# Side-chain requirements for a minibinder against a YafQ family toxin

The target is a bacterial toxin of the YafQ family, part of a type II toxin-antitoxin system. Its binding site spans helices that mix nonpolar side chains with arginines, together with a neighbouring strand near the N-terminus.

Target sequence: MLEARETTTLRRDLRRVIAQGKDFELFRAVLSCLVNEEPLDPKYRDHALSHNWKGYRELHIQPDWLLIYKITGNILILARTGSHSELFG

The starting design is a 67-residue minibinder: QNKEEEEKFAELLYYLAETIVKSSKEKDVESKIKFAKEILKEWIDDGFITYENFIRLFKKAVRILKQ

Here is the predicted structure of the unmutated complex.
């Protein structure tokens, strides 16, 4: 089981996505998979990021609902969540 | 509605806190409860939860961790 960490920025992102009507159960399911190091469903299209996010990965909780995270050692860092435009625009 | 949003957000925060505490290296129940309190206090200090939500979430966390 990875040791989960979050940031102030992630909490602001979570407040925003909940206010948009996003289903927190979908976030819960992804977090469970990541923490327990379970295989991610191919639908999440998990992949590495580059440039400003070098060392981080991105997955799609839904087509336009992203989670940016990093695994370093035994630590899972939850960095950002939201739409592509919210995170990269 | 704002109330519905607040309840959903509080529920998400509860799950996030539970996950962080359960995945931590803290080994016994008392250490996990102390860690949960520290996390929730940080969230109050950062303005993400109210003191009322802190009390409710912390009581829930203690109950679950002592099962």
């Amino acid at each position: 089981m990875l040791e989960a960490r979050e940031t102030t920025t992630l909490r602001r992102d979570l407040r925003r996505v909940i206010a948009q009507g996003k289903d927190f159960e979908l976030f819960r399911a992804v977090l469970s998979c990541l923490v327990n190091e379970e295989p991610l469903d191919p639908k999440y299209r998990d992949h590495a990021l580059s440039h400003n996010w070098k060392g981080y990965r991105e997955l799609h909780i839904q087509p336009d609902w992203l989670l940016i995270y990093k695994i370093t050692g035994n630590i899972l860092i939850l960095a950002r969540t939201g739409s592509h435009s919210e995170l990269f625009g | 509605q704002n109330k519905e949003e607040e309840e959903k957000f509080a529920e998400l925060l509860y799950y996030l806190a539970e996950t962080i505490v359960k995945s931590s290296k803290e080994k016994d129940v008392e250490s996990k409860i102390k860690f949960a309190k520290e996390i929730l206090k940080e969230w109050i200090d950062d303005g993400f939860i109210t003191y009322e939500n802190f009390i409710r979430l912390f009581k829930k966390a203690v109950r679950i961790l002592k099962q």

Helix 1 of this binder lies across target L14, I18, F24, F27 and L31, and the loop after it meets target M1, E3 and A4. Helix 2 and its following loop face target T8, R11, R12 and R15. Each candidate is made from the running best and compared with it. All structures are predicted, and every statement about binding rests on a computed assessment of their interfaces, not on measurement.

## The loop after helix 2 and the face of helix 1

The mutation F48→I is predicted to leave binding about the same. In the loop after helix 2, binder F48 rests against target T8, R11 and R12, while its backbone forms a hydrogen bond with target R15. Isoleucine gives up the packing but retains that bond, which suggests that the backbone matters more here than the aromatic ring. The starting design remains the running best.

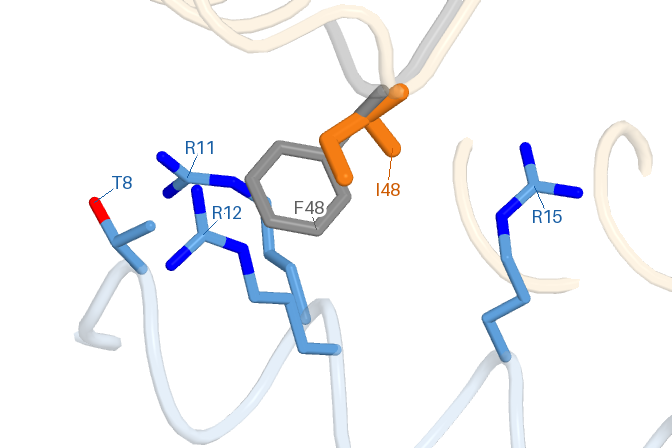
The F48→I mutation, with the old side chain in gray, the new one in orange and target T8, R11, R12 and R15 in blue. Throughout, dashed lines are the polar contacts of just the one model drawn; some don't hold up in repeat predictions, and the text doesn't count them.

In helix 1, K8→M is predicted to impair binding severely. Binder K8 only grazes target I18, yet with methionine in its place the binder cannot be positioned reliably on the target. The mutation removes a positive charge, but so slight a contact does not explain so large a loss. Lysine stays.

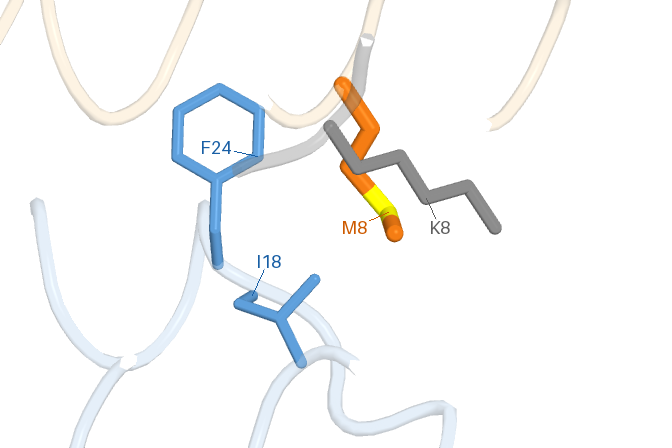
The K8→M variant laid onto the earlier design's pose, beside target I18 and F24.

Further along the helix, Y15→N is also predicted to impair binding greatly. The binder's tyrosine lies against target R28 and L31 and forms a hydrogen bond with the R28 backbone. Asparagine yields no dependable model of the complex. It is probably too short and polar to cover the leucine or reach the same backbone, and the mutation is dropped.

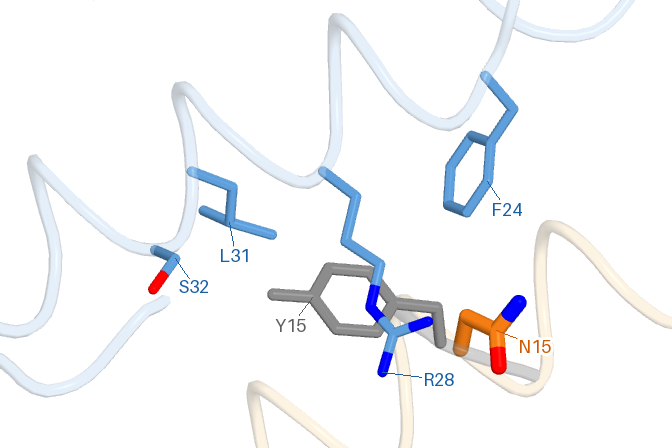
Binder Y15→N with target F24, R28, L31 and S32.

A large impairment of binding is predicted for F48→P. No trustworthy arrangement emerges to replace the packing on target T8, R11 and R12 or the backbone bond to R15. Since isoleucine is tolerated, loss of the aromatic ring is unlikely to be the whole cause. Proline restricts backbone geometry and may bend the loop away from target R15, so F48 is retained.

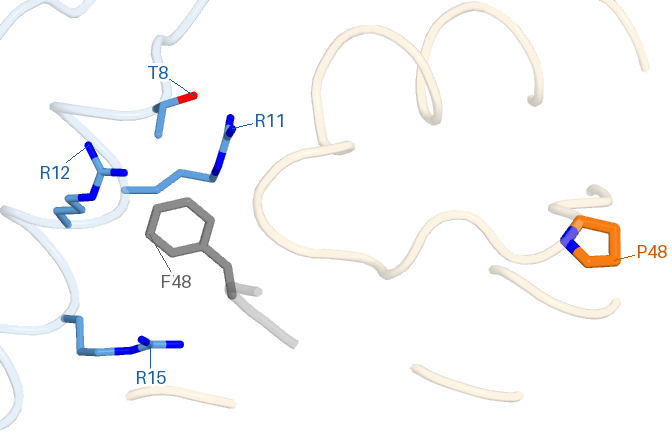
The F48→P variant superimposed on the earlier design's pose, with target T8, R11, R12 and R15.

## The two ends of helix 1

The charge reversal K25→E has little predicted effect on binding. Binder K25, in the loop after helix 1, lies against target E3, and glutamate keeps this contact while bringing like charges close together. The repulsion apparently costs little, perhaps because flexible side chains at the rim are screened by solvent. The running best is unchanged.

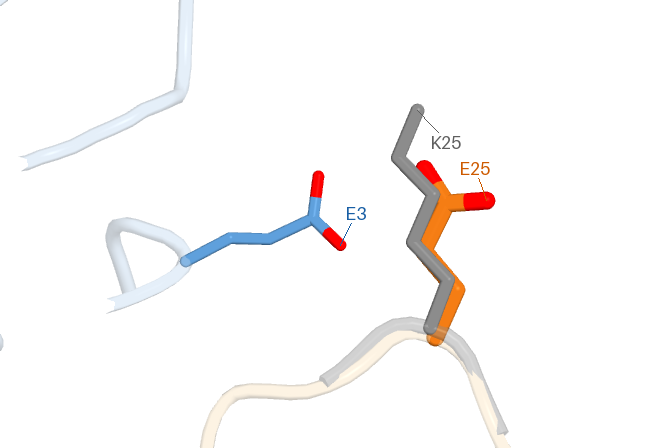
Binder K25→E next to target E3.

At the adjacent position, S24→T is predicted to impair binding sharply. Binder S24 has only marginal contact with target E3, and the threonine candidate has no reliable placement. The contacts leave this unexplained, although a side chain branched at its β-carbon might disfavour the conformation that the loop needs. Serine is kept.

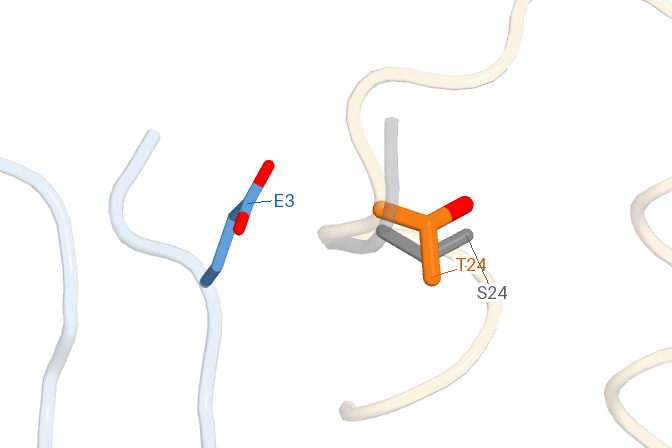
The S24→T mutation, shown with target E3.

Near the start of helix 1, E5→D is predicted to improve binding. Binder E5 rests on target A19, whereas the shorter aspartate merely brushes I18 and A19. Added packing therefore does not account for the gain. One possibility is that drawing a carboxylate back from nonpolar surface lets it remain better hydrated. This candidate becomes the running best.

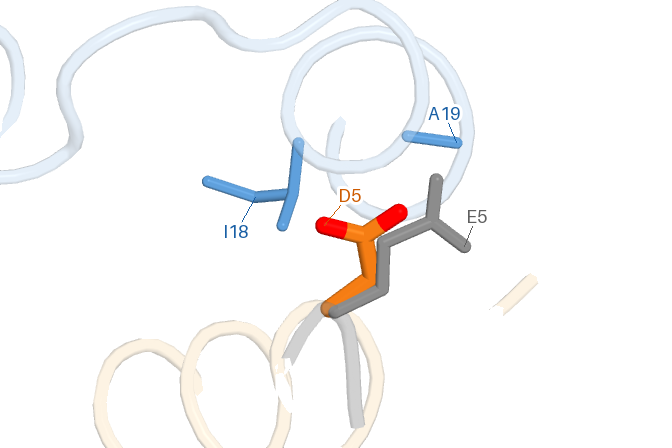
Binder E5→D beside target I18 and A19.

## The nonpolar patch and its borders

With D5 in place, F9→L is predicted to impair binding heavily. Binder F9, in helix 1, sits against target L14 and R15, and the leucine candidate gives no convincing complex. A flat aromatic ring can cover both a leucine and the long side chain of an arginine, a role that a smaller aliphatic group may fill poorly. Phenylalanine stays.

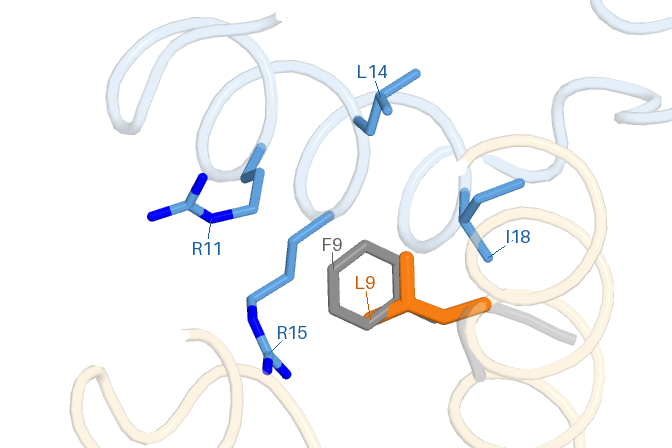
The F9→L mutation among target R11, L14, R15 and I18.

In helix 2, W43→H is predicted to impair binding. Binder W43 lies along target R11, and histidine preserves that contact while adding a hydrogen bond to target E6. The new bond seems not to compensate for a smaller ring, which offers the arginine less surface than the broad indole does. The mutation is not carried forward.

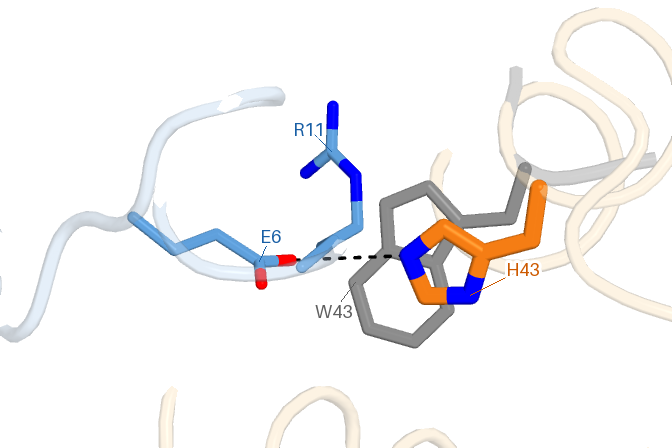
Binder W43→H with target E6 and R11.

Predicted binding is essentially unchanged by L12→V. From helix 1, binder L12 reaches target L14, I18, F24 and F27, and valine keeps all of these except F27. Elsewhere, binder Y15 gains contact with target F24 and binder K25 gains a backbone hydrogen bond with target E3, while binder T19 loses target V35. These adjustments may offset the shorter reach, but the running best keeps leucine.

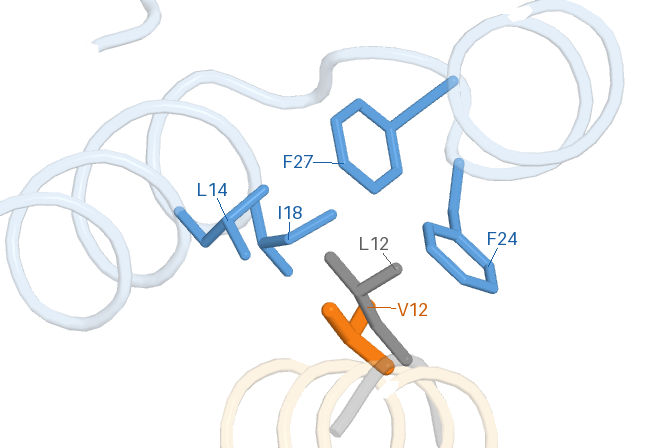
The L12→V mutation facing target L14, I18, F24 and F27.

An improvement in binding is predicted for S23→T, in the loop after helix 1. Binder S23 touches target M1 and E3 and forms a hydrogen bond with the backbone of A4. Threonine preserves these interactions and also reaches target V35, which binder T19 ceases to touch. The likely advantage is an extra methyl group that meets nonpolar surface without sacrificing the hydroxyl. T23 joins D5 in the running best.

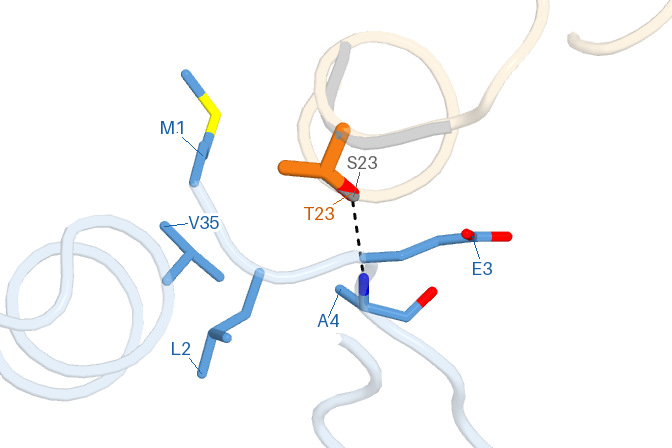
Binder S23→T with target M1, L2, E3, A4 and V35.

On this background, W43→R is predicted to impair binding drastically. Where the binder's tryptophan rests against target R11, arginine would set one positive charge beside another, and no credible bound arrangement is found. Together with the histidine result, this suggests a preference for a large, neutral aromatic side chain. Tryptophan is retained.

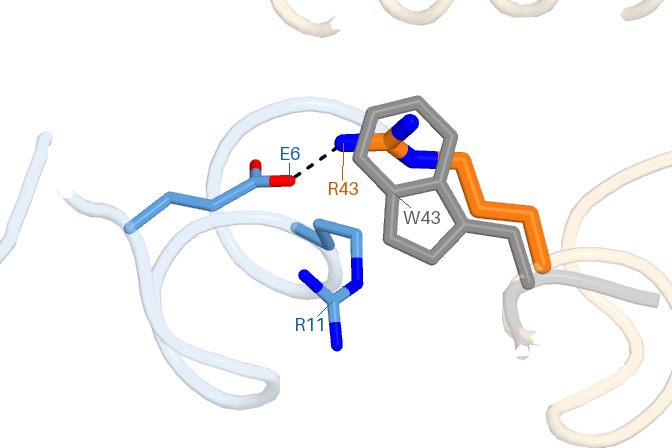
The W43→R mutation near target E6 and R11.

## Along helix 1 and the binder's N-terminus

The mutation Y15→W is predicted to impair binding by a wide margin. Tryptophan keeps the tyrosine's contacts with target R28 and L31 and adds F27. Binder I20 gains packing on target E6, and binder K25 and D46 gain hydrogen bonds with target E3 and T8, respectively. However, binder T19 leaves target L31, and the backbone of binder G47 loses its bond to target R15.

These scattered changes suggest that the larger ring shifts how the whole binder sits. With asparagine also disfavoured, the position appears to suit an aromatic group of about tyrosine's size, and Y15 stays.

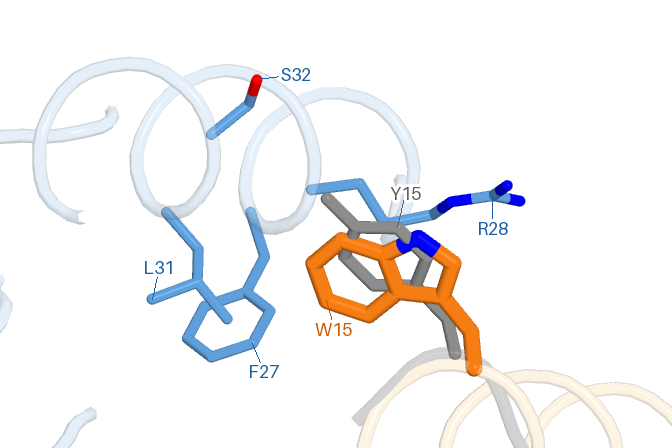
Binder Y15→W against target F27, R28, L31 and S32.

For L16→R, the prediction is a severe impairment of binding. Binder L16 contacts target E6, so an arginine might seem able to form a salt bridge, but the candidate cannot be placed with any certainty. The position shares a helical face with binder L12 and T19, which meet nonpolar target residues, and a long charged side chain may be hard to bury there. Leucine remains.

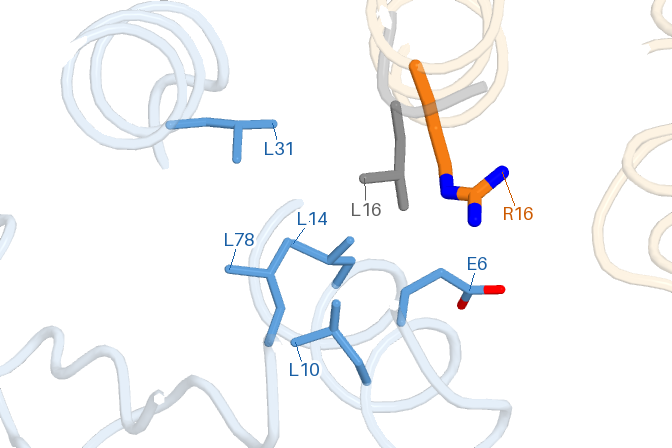
The L16→R variant laid onto the earlier design's pose, with target E6, L10, L14, L31 and L78.

One helical turn further on, I20→M is predicted to improve binding. In the running best, binder I20 contacts target A4, whereas methionine spans both A4 and E6. Binder W43 also gains packing and a hydrogen bond with target E6. The longer, unbranched side chain plausibly fits this surface better and helps the glutamate settle against the indole. M20 is carried forward with D5 and T23.

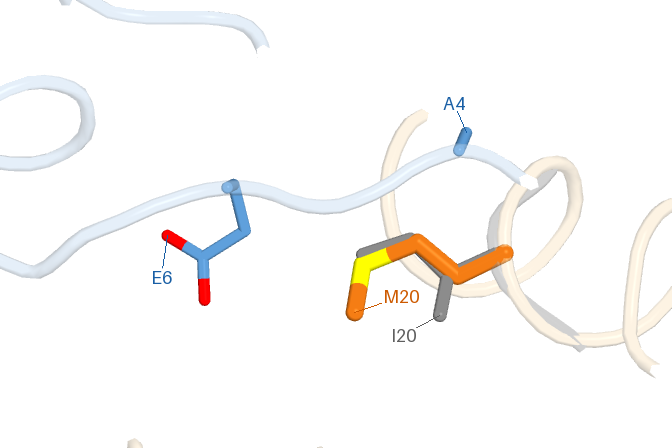
Binder I20→M beside target A4 and E6.

Repeated on the new running best, F9→L is again predicted to impair binding strongly. This time a complex can be modelled, in which leucine keeps the contacts with target L14 and R15 and adds I18, while binder W43 loses its packing on target E6. Touching more residues need not mean fitting them better. A loss in both backgrounds points to a need for the ring's size or shape, and F9 is kept.

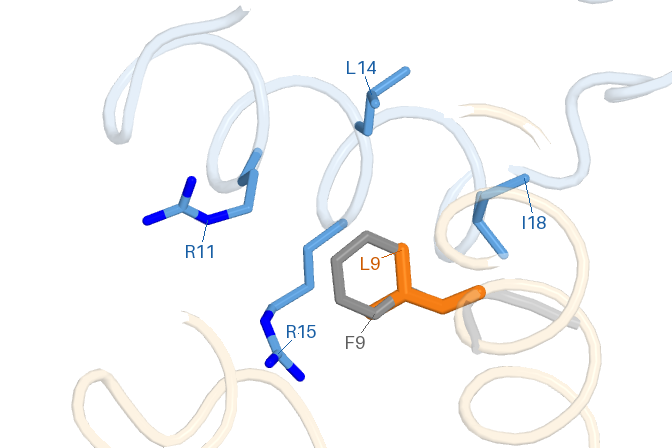
The F9→L mutation with target R11, L14, R15 and I18.

At the binder's N-terminus, Q1→M makes no appreciable difference to predicted binding. Glutamine has no persistent contact with the target, while methionine lies against target R15 and A19. Chain ends are often mobile, so this packing may be too transient to contribute much. The mutation is not adopted.

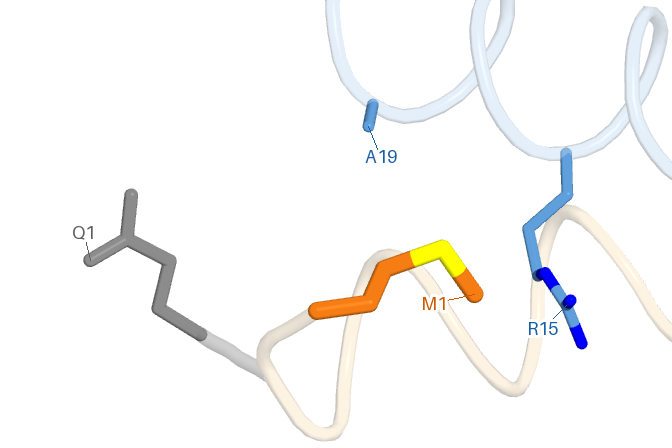
The Q1→M mutation, with the old binder laid onto the new pose near target R15 and A19.

## The interface as a whole

The best design overall carries E5→D/I20→M/S23→T and is predicted to bind far better than the starting design, with a confidently modelled interface.

Its sequence is: QNKEDEEKFAELLYYLAETMVKTSKEKDVESKIKFAKEILKEWIDDGFITYENFIRLFKKAVRILKQ

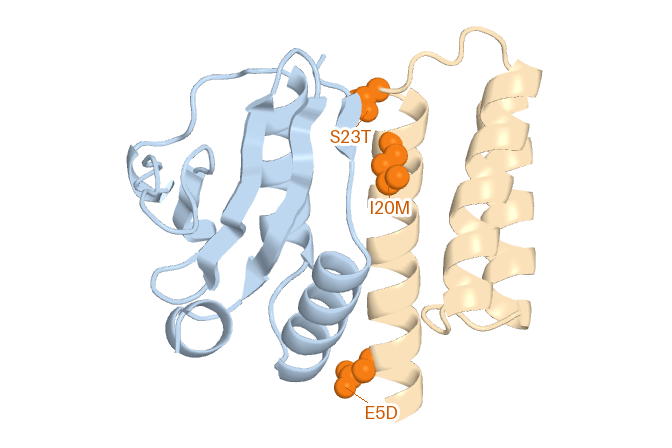
The whole final complex, with the target in pale blue, the binder in pale orange and the side chains that differ from the start as orange spheres.

The predictions favour a largely nonpolar face on helix 1, formed by binder F9, L12, Y15, L16, T19 and M20. Position 9 prefers phenylalanine over leucine against target L14 and R15, and position 15 prefers tyrosine against target R28 and L31. Position 12 accepts leucine or valine, while position 16 favours leucine over arginine. Toward the target's N-terminal strand, the preferred residues are a flexible methionine at 20 and a threonine at 23, which combines a hydrogen bond to the backbone of target A4 with packing on V35. At the opposite end, the shorter aspartate is favoured at 5.

Around the target's arginines, the predictions favour tryptophan at binder position 43, against target E6 and R11. Binder E42 and D46 form modelled salt bridges with R11, although neither is tested by mutation. The backbone of binder G47 and F48 engages target R15, and isoleucine can stand in at 48.

The computed results argue against proline at binder position 48, arginine at 16 or 43, histidine at 43, leucine at 9, and asparagine or tryptophan at 15. They also disfavour methionine at 8 and threonine at 24, although the original residues there scarcely meet the target. Extra contacts alone are a poor guide, since the predicted gains come from modest changes in side-chain length or branching that preserve each position's chemical character.